# Substitutions in a minibinder against an Imm-5-like protein

The target was an Imm-5-like domain-containing protein from Erysipelothrix.

Target sequence: MTDTELLESLLKEAPKHIVVMWAGDCLEHALTLCRYKDVHASASLKATRDWVEGTMATDEARKRALKAHERARELTKTEHVYLLRASGHAAGTTQVKAHGIQCADYALKAVQVGKRSKRSIERKWQLDTLSNYLDKKTS

Starting binder sequence: SKALKELAKALIKDPEAFIEFLKTDDAKELLGEENVEILEKAAGTKKLKKFMKKVRKIAKKLGLDDDPDFLFFVSMHVPDLAQ

All structures and changes in binding described here were computed predictions, and none was checked by experiment.

1. With L62→Q/L64→F, predicted affinity rose above that of the starting design. Neither leucine in this binder loop had held a steady contact, whereas Q62 hydrogen-bonded to target R85 and F64 rested against the same arginine. Binder D69 gave up its salt bridge to that residue. An amide and an aromatic ring can both suit arginine, so either may have helped. This variant became the reference, the design on which further substitutions were made.

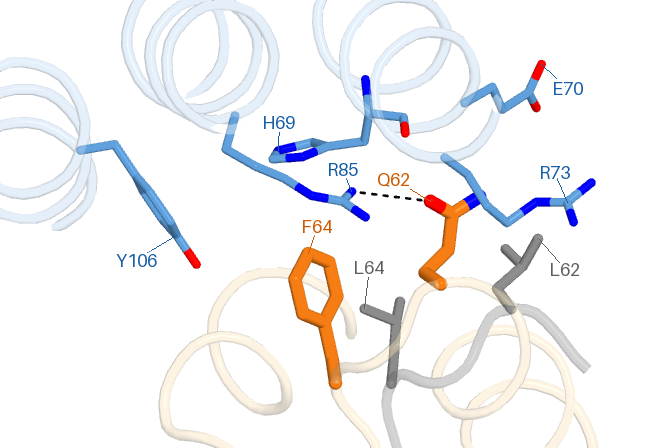
L62→Q/L64→F near target H69, R73 and R85, with old side chains in gray, new ones in orange and target residues in blue. Here and below, any dashes link polar atoms that lie close in one sampled model; the discussion ignores those that don't recur across predictions.

2. The modelled interaction got much weaker with L31→F/Q62→S/F72→K. In the reference, binder L31 had grazed target V96, Q62 had bonded to target R85, and F72 in helix 6 had nestled against target H89, A98, H99 and Q102. The variant could not be placed reliably. Burying a lysine was a plausible cause, although the substitutions were not separated.

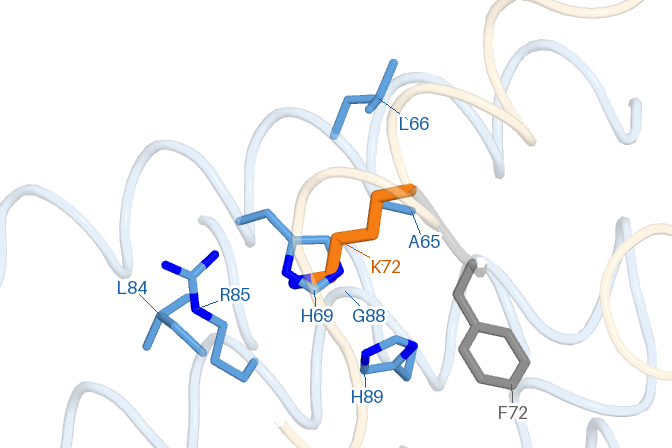
F72→K laid onto the earlier design's pose, near target L66, H69 and H89.

3. G63→K/P68→A/S75→T was superior by the score and became the reference. In helix 6, A68 touched target Q102 and Y106, where proline had made no lasting contact. T75 kept serine's hydrogen bonds to target Q95 and H99 and also reached target V96, plausibly through its extra methyl group. Loop residue K63 found no steady partner. The pose shifted, and binder D65 took over target R85 from Q62 and F64, so the credit was hard to assign.

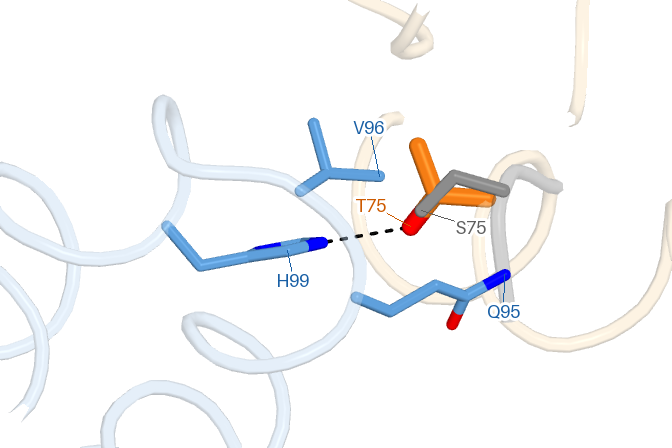
S75→T beside target Q95, V96 and H99.

4. Predicted affinity fell sharply with F72→M/M76→N. Methionine at binder position 72 still met target H69, G88, H89 and H99 but lost A65 and L66. N76 held on to target R62 alone, abandoning L66, G92, Q95 and H99. Helix 6 thus covered less of the target, suggesting that this patch needed nonpolar bulk at one or both positions.

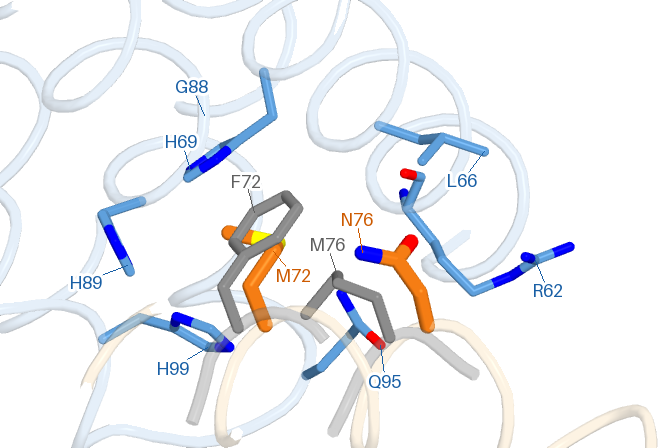
F72→M/M76→N among target R62, L66, H69, H89 and H99.

5. L30→V/L71→A/Q83→R proved far inferior by the score. Shortening binder L71 removed its contact with target H99, and nearby A68 lost target Q102 and Y106. V30 in helix 3 only brushed target V96, while R83 at the binder's tail lost glutamine's faint contact with target R62. Looser packing along helix 6 may have mattered, but no single substitution could be blamed.

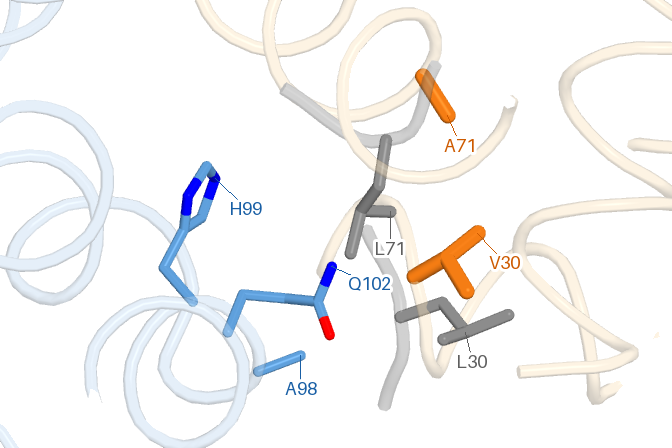
L30→V and L71→A with target A98, H99 and Q102.

6. L71→F left predicted affinity about where it was. Leucine had leaned on target H99, and the larger ring reached A98 and Q102 of the target as well. The position evidently had room for an aromatic side chain, but the added contact brought no clear benefit, and leucine stayed.

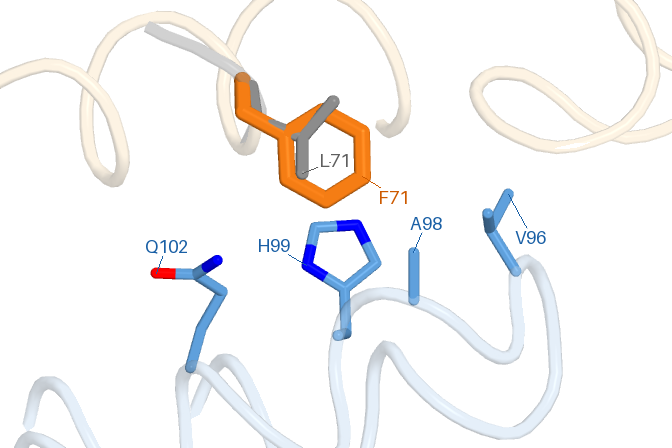
L71→F near target V96, A98, H99 and Q102.

7. The modelled interaction was essentially unchanged by M76→Y. Tyrosine kept the backbone hydrogen bond to target R62 and the packing against R62 and L66, but lost target G92, Q95 and H99. New contacts in the binder's loop, including one from the K63 backbone to target R85, may have compensated. The reference kept methionine.

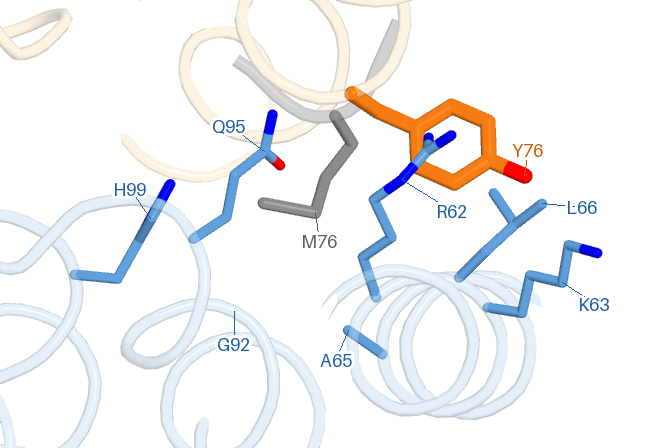
M76→Y among target R62, L66, G92, Q95 and H99.

8. D65→E came out about level by the score. The loop aspartate had formed a salt bridge with target R85, whereas the longer glutamate simply lay against it. Meanwhile, binder D66 gained a salt bridge to target K109. One charge pair may have offset the other, and the substitution was not kept.

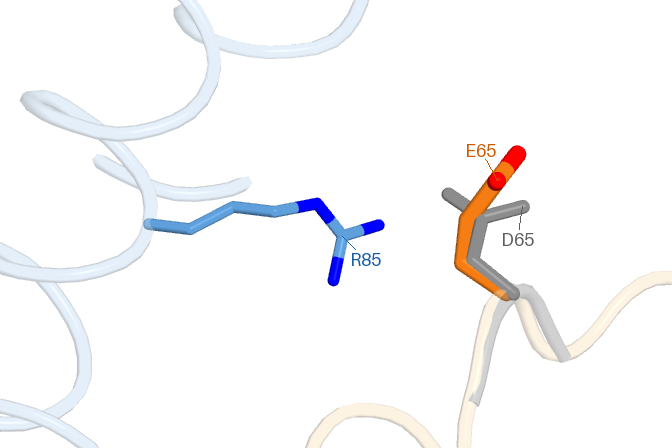
D65→E next to target R85.

9. F72→H made the modelled interaction far weaker. Phenylalanine had filled a site lined by target A65, L66, H69, G88, H89 and H99, and with histidine no trustworthy pose emerged. Since nothing else was changed, a smaller, more polar ring appeared unable to stand in for the phenyl group.

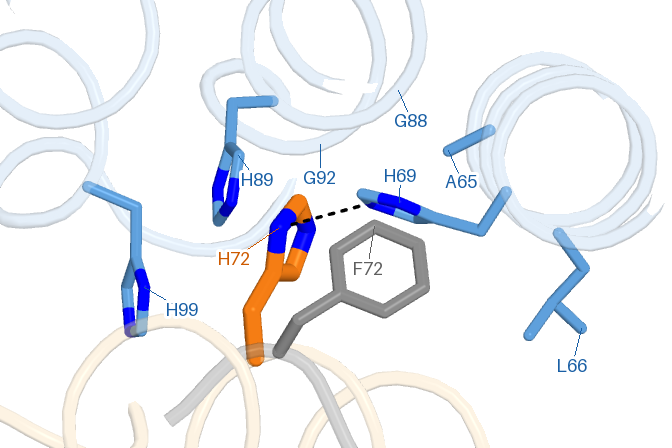
F72→H surrounded by target A65, L66, H69, H89 and H99.

10. After L30→R, predicted affinity fell steeply. The helix 3 leucine had only skimmed target V96 and A98, and arginine made no stable contact, so the local contacts explained little. Elsewhere, binder N35 lost its hydrogen bond to target Q95, and A68 lost target Q102 and Y106. A long, charged side chain may have disturbed how the binder's helices sat together.

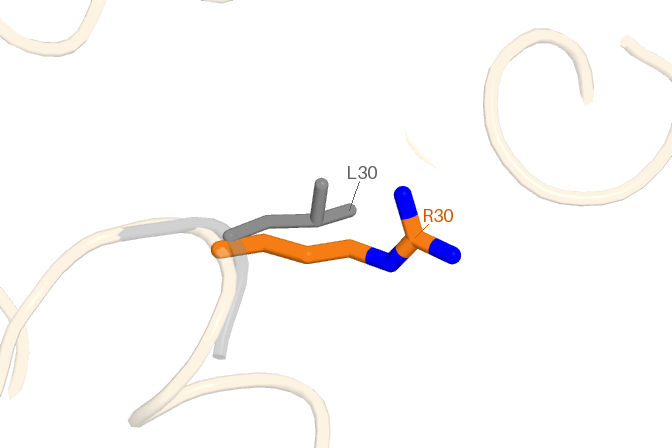
L30→R with the old binder laid onto the new pose and no target residue close enough to draw.

11. M76→E was greatly inferior by the score. Methionine had stretched across target R62, L66, G92, Q95 and H99, but the glutamate variant gave no dependable model of the complex. Although target R62 offered an opposite charge, stripping water from a carboxylate in this close-packed spot probably cost too much.

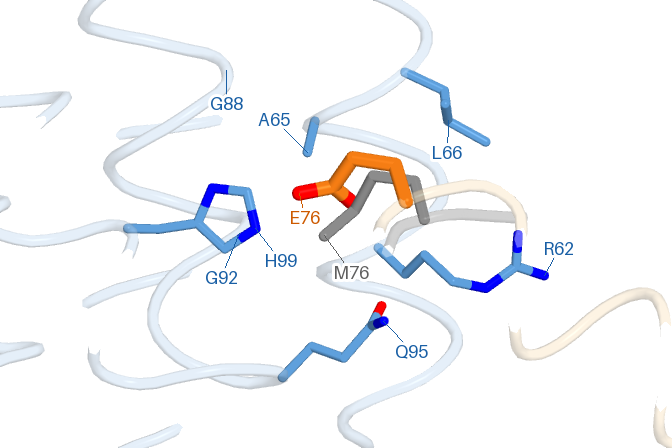
M76→E near target R62, L66, G92 and Q95.

12. With A68→P/D80→E, the modelled interaction got much weaker. The restored proline touched target Q102 but no longer Y106, and E80 barely reached target R62, with which aspartate had formed a salt bridge. Helix 6 therefore lost contacts toward both ends. Proline's rigid backbone, glutamate's extra length or both could have been responsible.

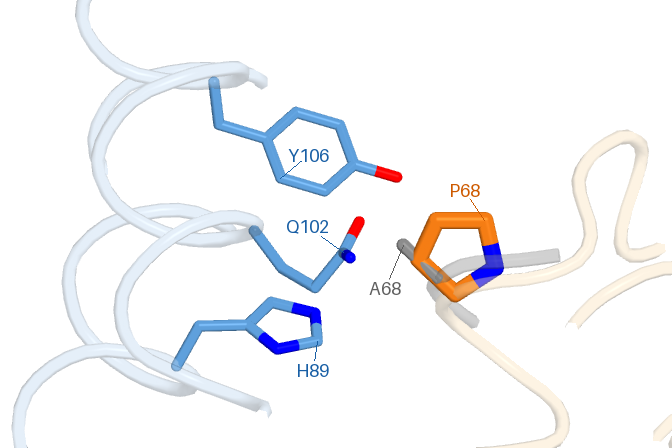
A68→P beside target H89, Q102 and Y106.

13. F72→N brought a large fall in predicted affinity. The binder's phenylalanine had spanned the site from target A65 and L66 to H89 and H99, and without it the binder's placement was uncertain. As with histidine, a smaller polar side chain seemed a poor replacement for a broad hydrophobic face.

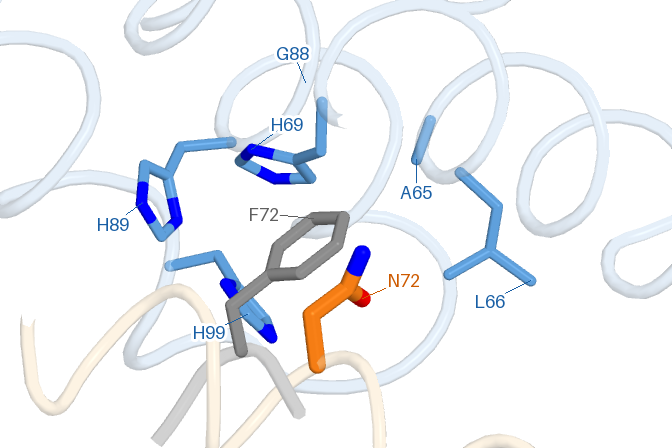
F72→N among target A65, L66, H69, G88, H89 and H99.

14. The modelled interaction got stronger with F73→A, and this variant became the reference. Neither side chain at this helix 6 position touched the target steadily. Binder D66 gained a salt bridge to target K109, while N35 and T75 lost hydrogen bonds to target Q95 and A68 lost target Y106. These exchanges did not clearly explain the gain, though removing the ring may have let the helix settle differently.

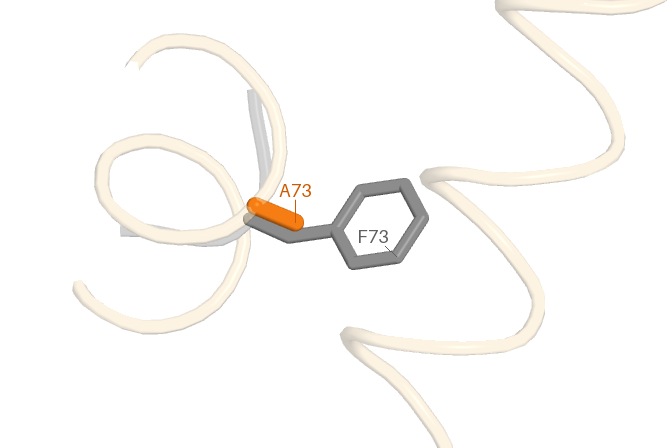
F73→A, with no target residue near enough to be shown.

15. By the score, K61→M/K63→E/F72→N was far inferior. Binder position 61 in helix 5 grazed target R73 both before and after, while E63 lost the hydrogen bond that lysine had by then formed with the backbone of target L75. N72 hydrogen-bonded to target H69 but let go of target A65, L66 and G88. Given variant 13, asparagine was the likeliest cause.

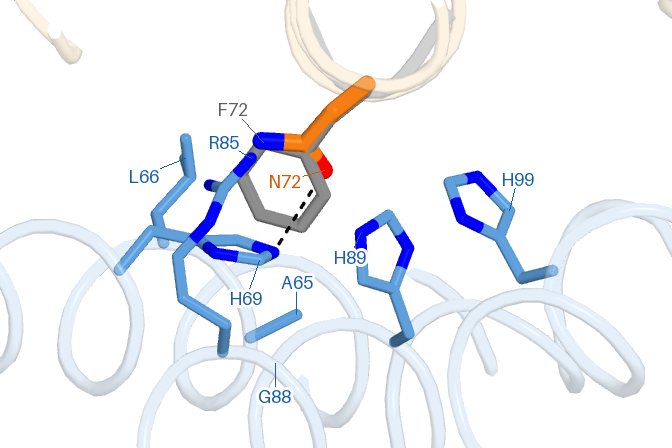
F72→N near target L66, H69, R85, H89 and H99.

16. Predicted affinity fell a long way with L4→A/I12→Y/M76→Y. In helix 1, A4 lost a marginal contact with target Q102, and position 12 had no steady partner either way. Y76 again met only R62 and L66 of the target, and binder F72 came away from target G88 and H89. New contacts from binder K61 and Q62 apparently could not make up the difference.

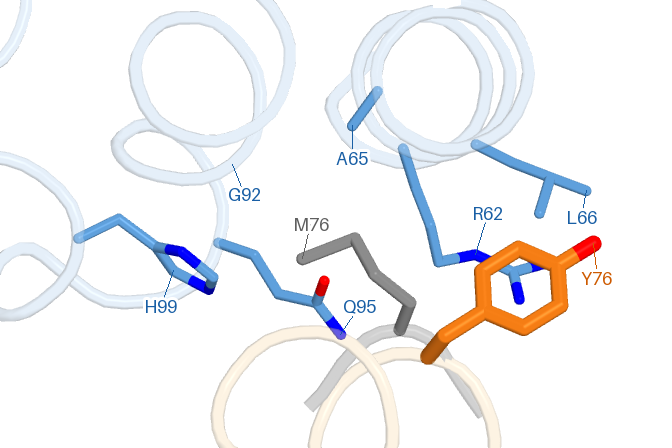
M76→Y beside target R62, A65, L66 and H99.

17. M76→Y on its own made the modelled interaction much weaker. Tyrosine again gave up target G92, Q95 and H99, and binder F72 lost target G88 and H89. The same substitution had been neutral in variant 7, whose only difference was F73 in place of A73. Tolerance for tyrosine therefore seemed to depend on its neighbors, and here its ring may have unseated F72.

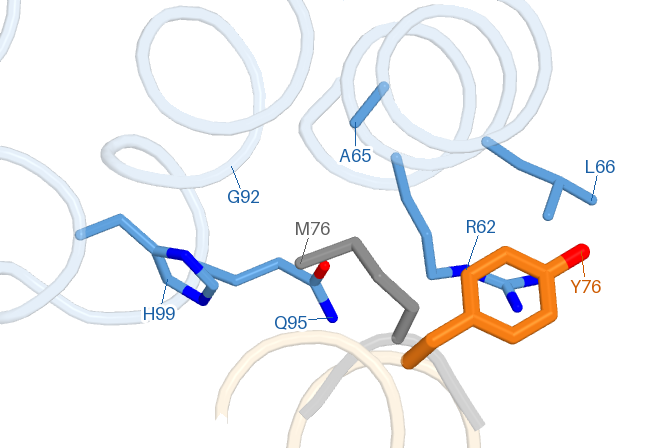
M76→Y with target R62, L66, G92, Q95 and H99.

18. E29→D/L71→F made no appreciable difference to predicted affinity and was not kept. In helix 3, glutamate had rested on target K12, which the shorter aspartate hardly reached. F71 added target A98 and Q102 to its contact with H99, as in variant 6. Since that substitution had been neutral earlier, probably neither mattered much.

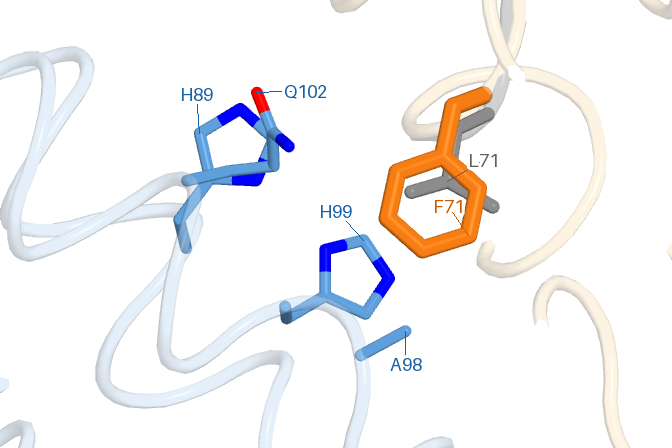
L71→F near target H89, A98, H99 and Q102.

The best design overall was variant 14, which carried L62→Q/G63→K/L64→F/P68→A/F73→A/S75→T. Its predicted affinity was far above that of the starting design.

Final binder sequence: SKALKELAKALIKDPEAFIEFLKTDDAKELLGEENVEILEKAAGTKKLKKFMKKVRKIAKKQKFDDDADFLFAVTMHVPDLAQ

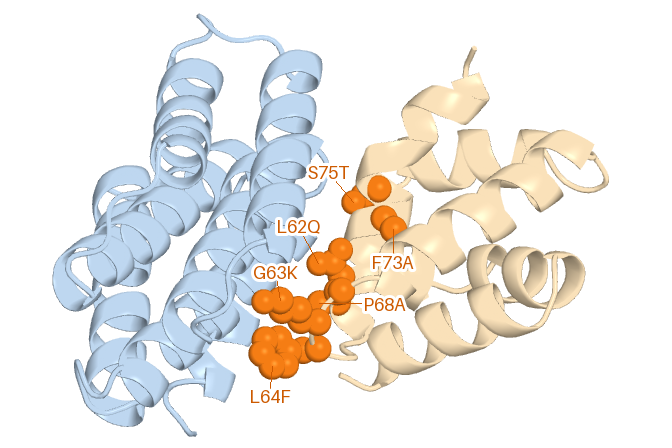
The whole final complex, with the target in pale blue, the binder in pale orange and side chains that differ from the start as orange spheres.

Against this target, the predictions favored a helix carrying two hydrophobic anchors: phenylalanine at binder position 72, among target L66, H69, H89 and H99, and flexible methionine at 76, reaching from target R62 to Q95. Around them, the best design had a small A68 against target Q102, L71 against target H99 (where phenylalanine also fitted), and T75 touching target V96 while hydrogen-bonding to H99. Alanine was preferred to phenylalanine at binder position 73, despite making no steady contact.

At the edges, the favored design matched acids to the target's basic residues, pairing binder D66, D69 and D80 with target K109, R85 and R62, respectively. Its loop added Q62 against target R73, K63 bonded to the backbone of target L75, and F64 against target V81 and Y82. The predictions disfavored polar residues at binder position 72, glutamate at 76, tyrosine at 76 alongside A73, and arginine at 30. Shortening L71, restoring P68 and lengthening D80 also looked risky, though each was tested only in combination.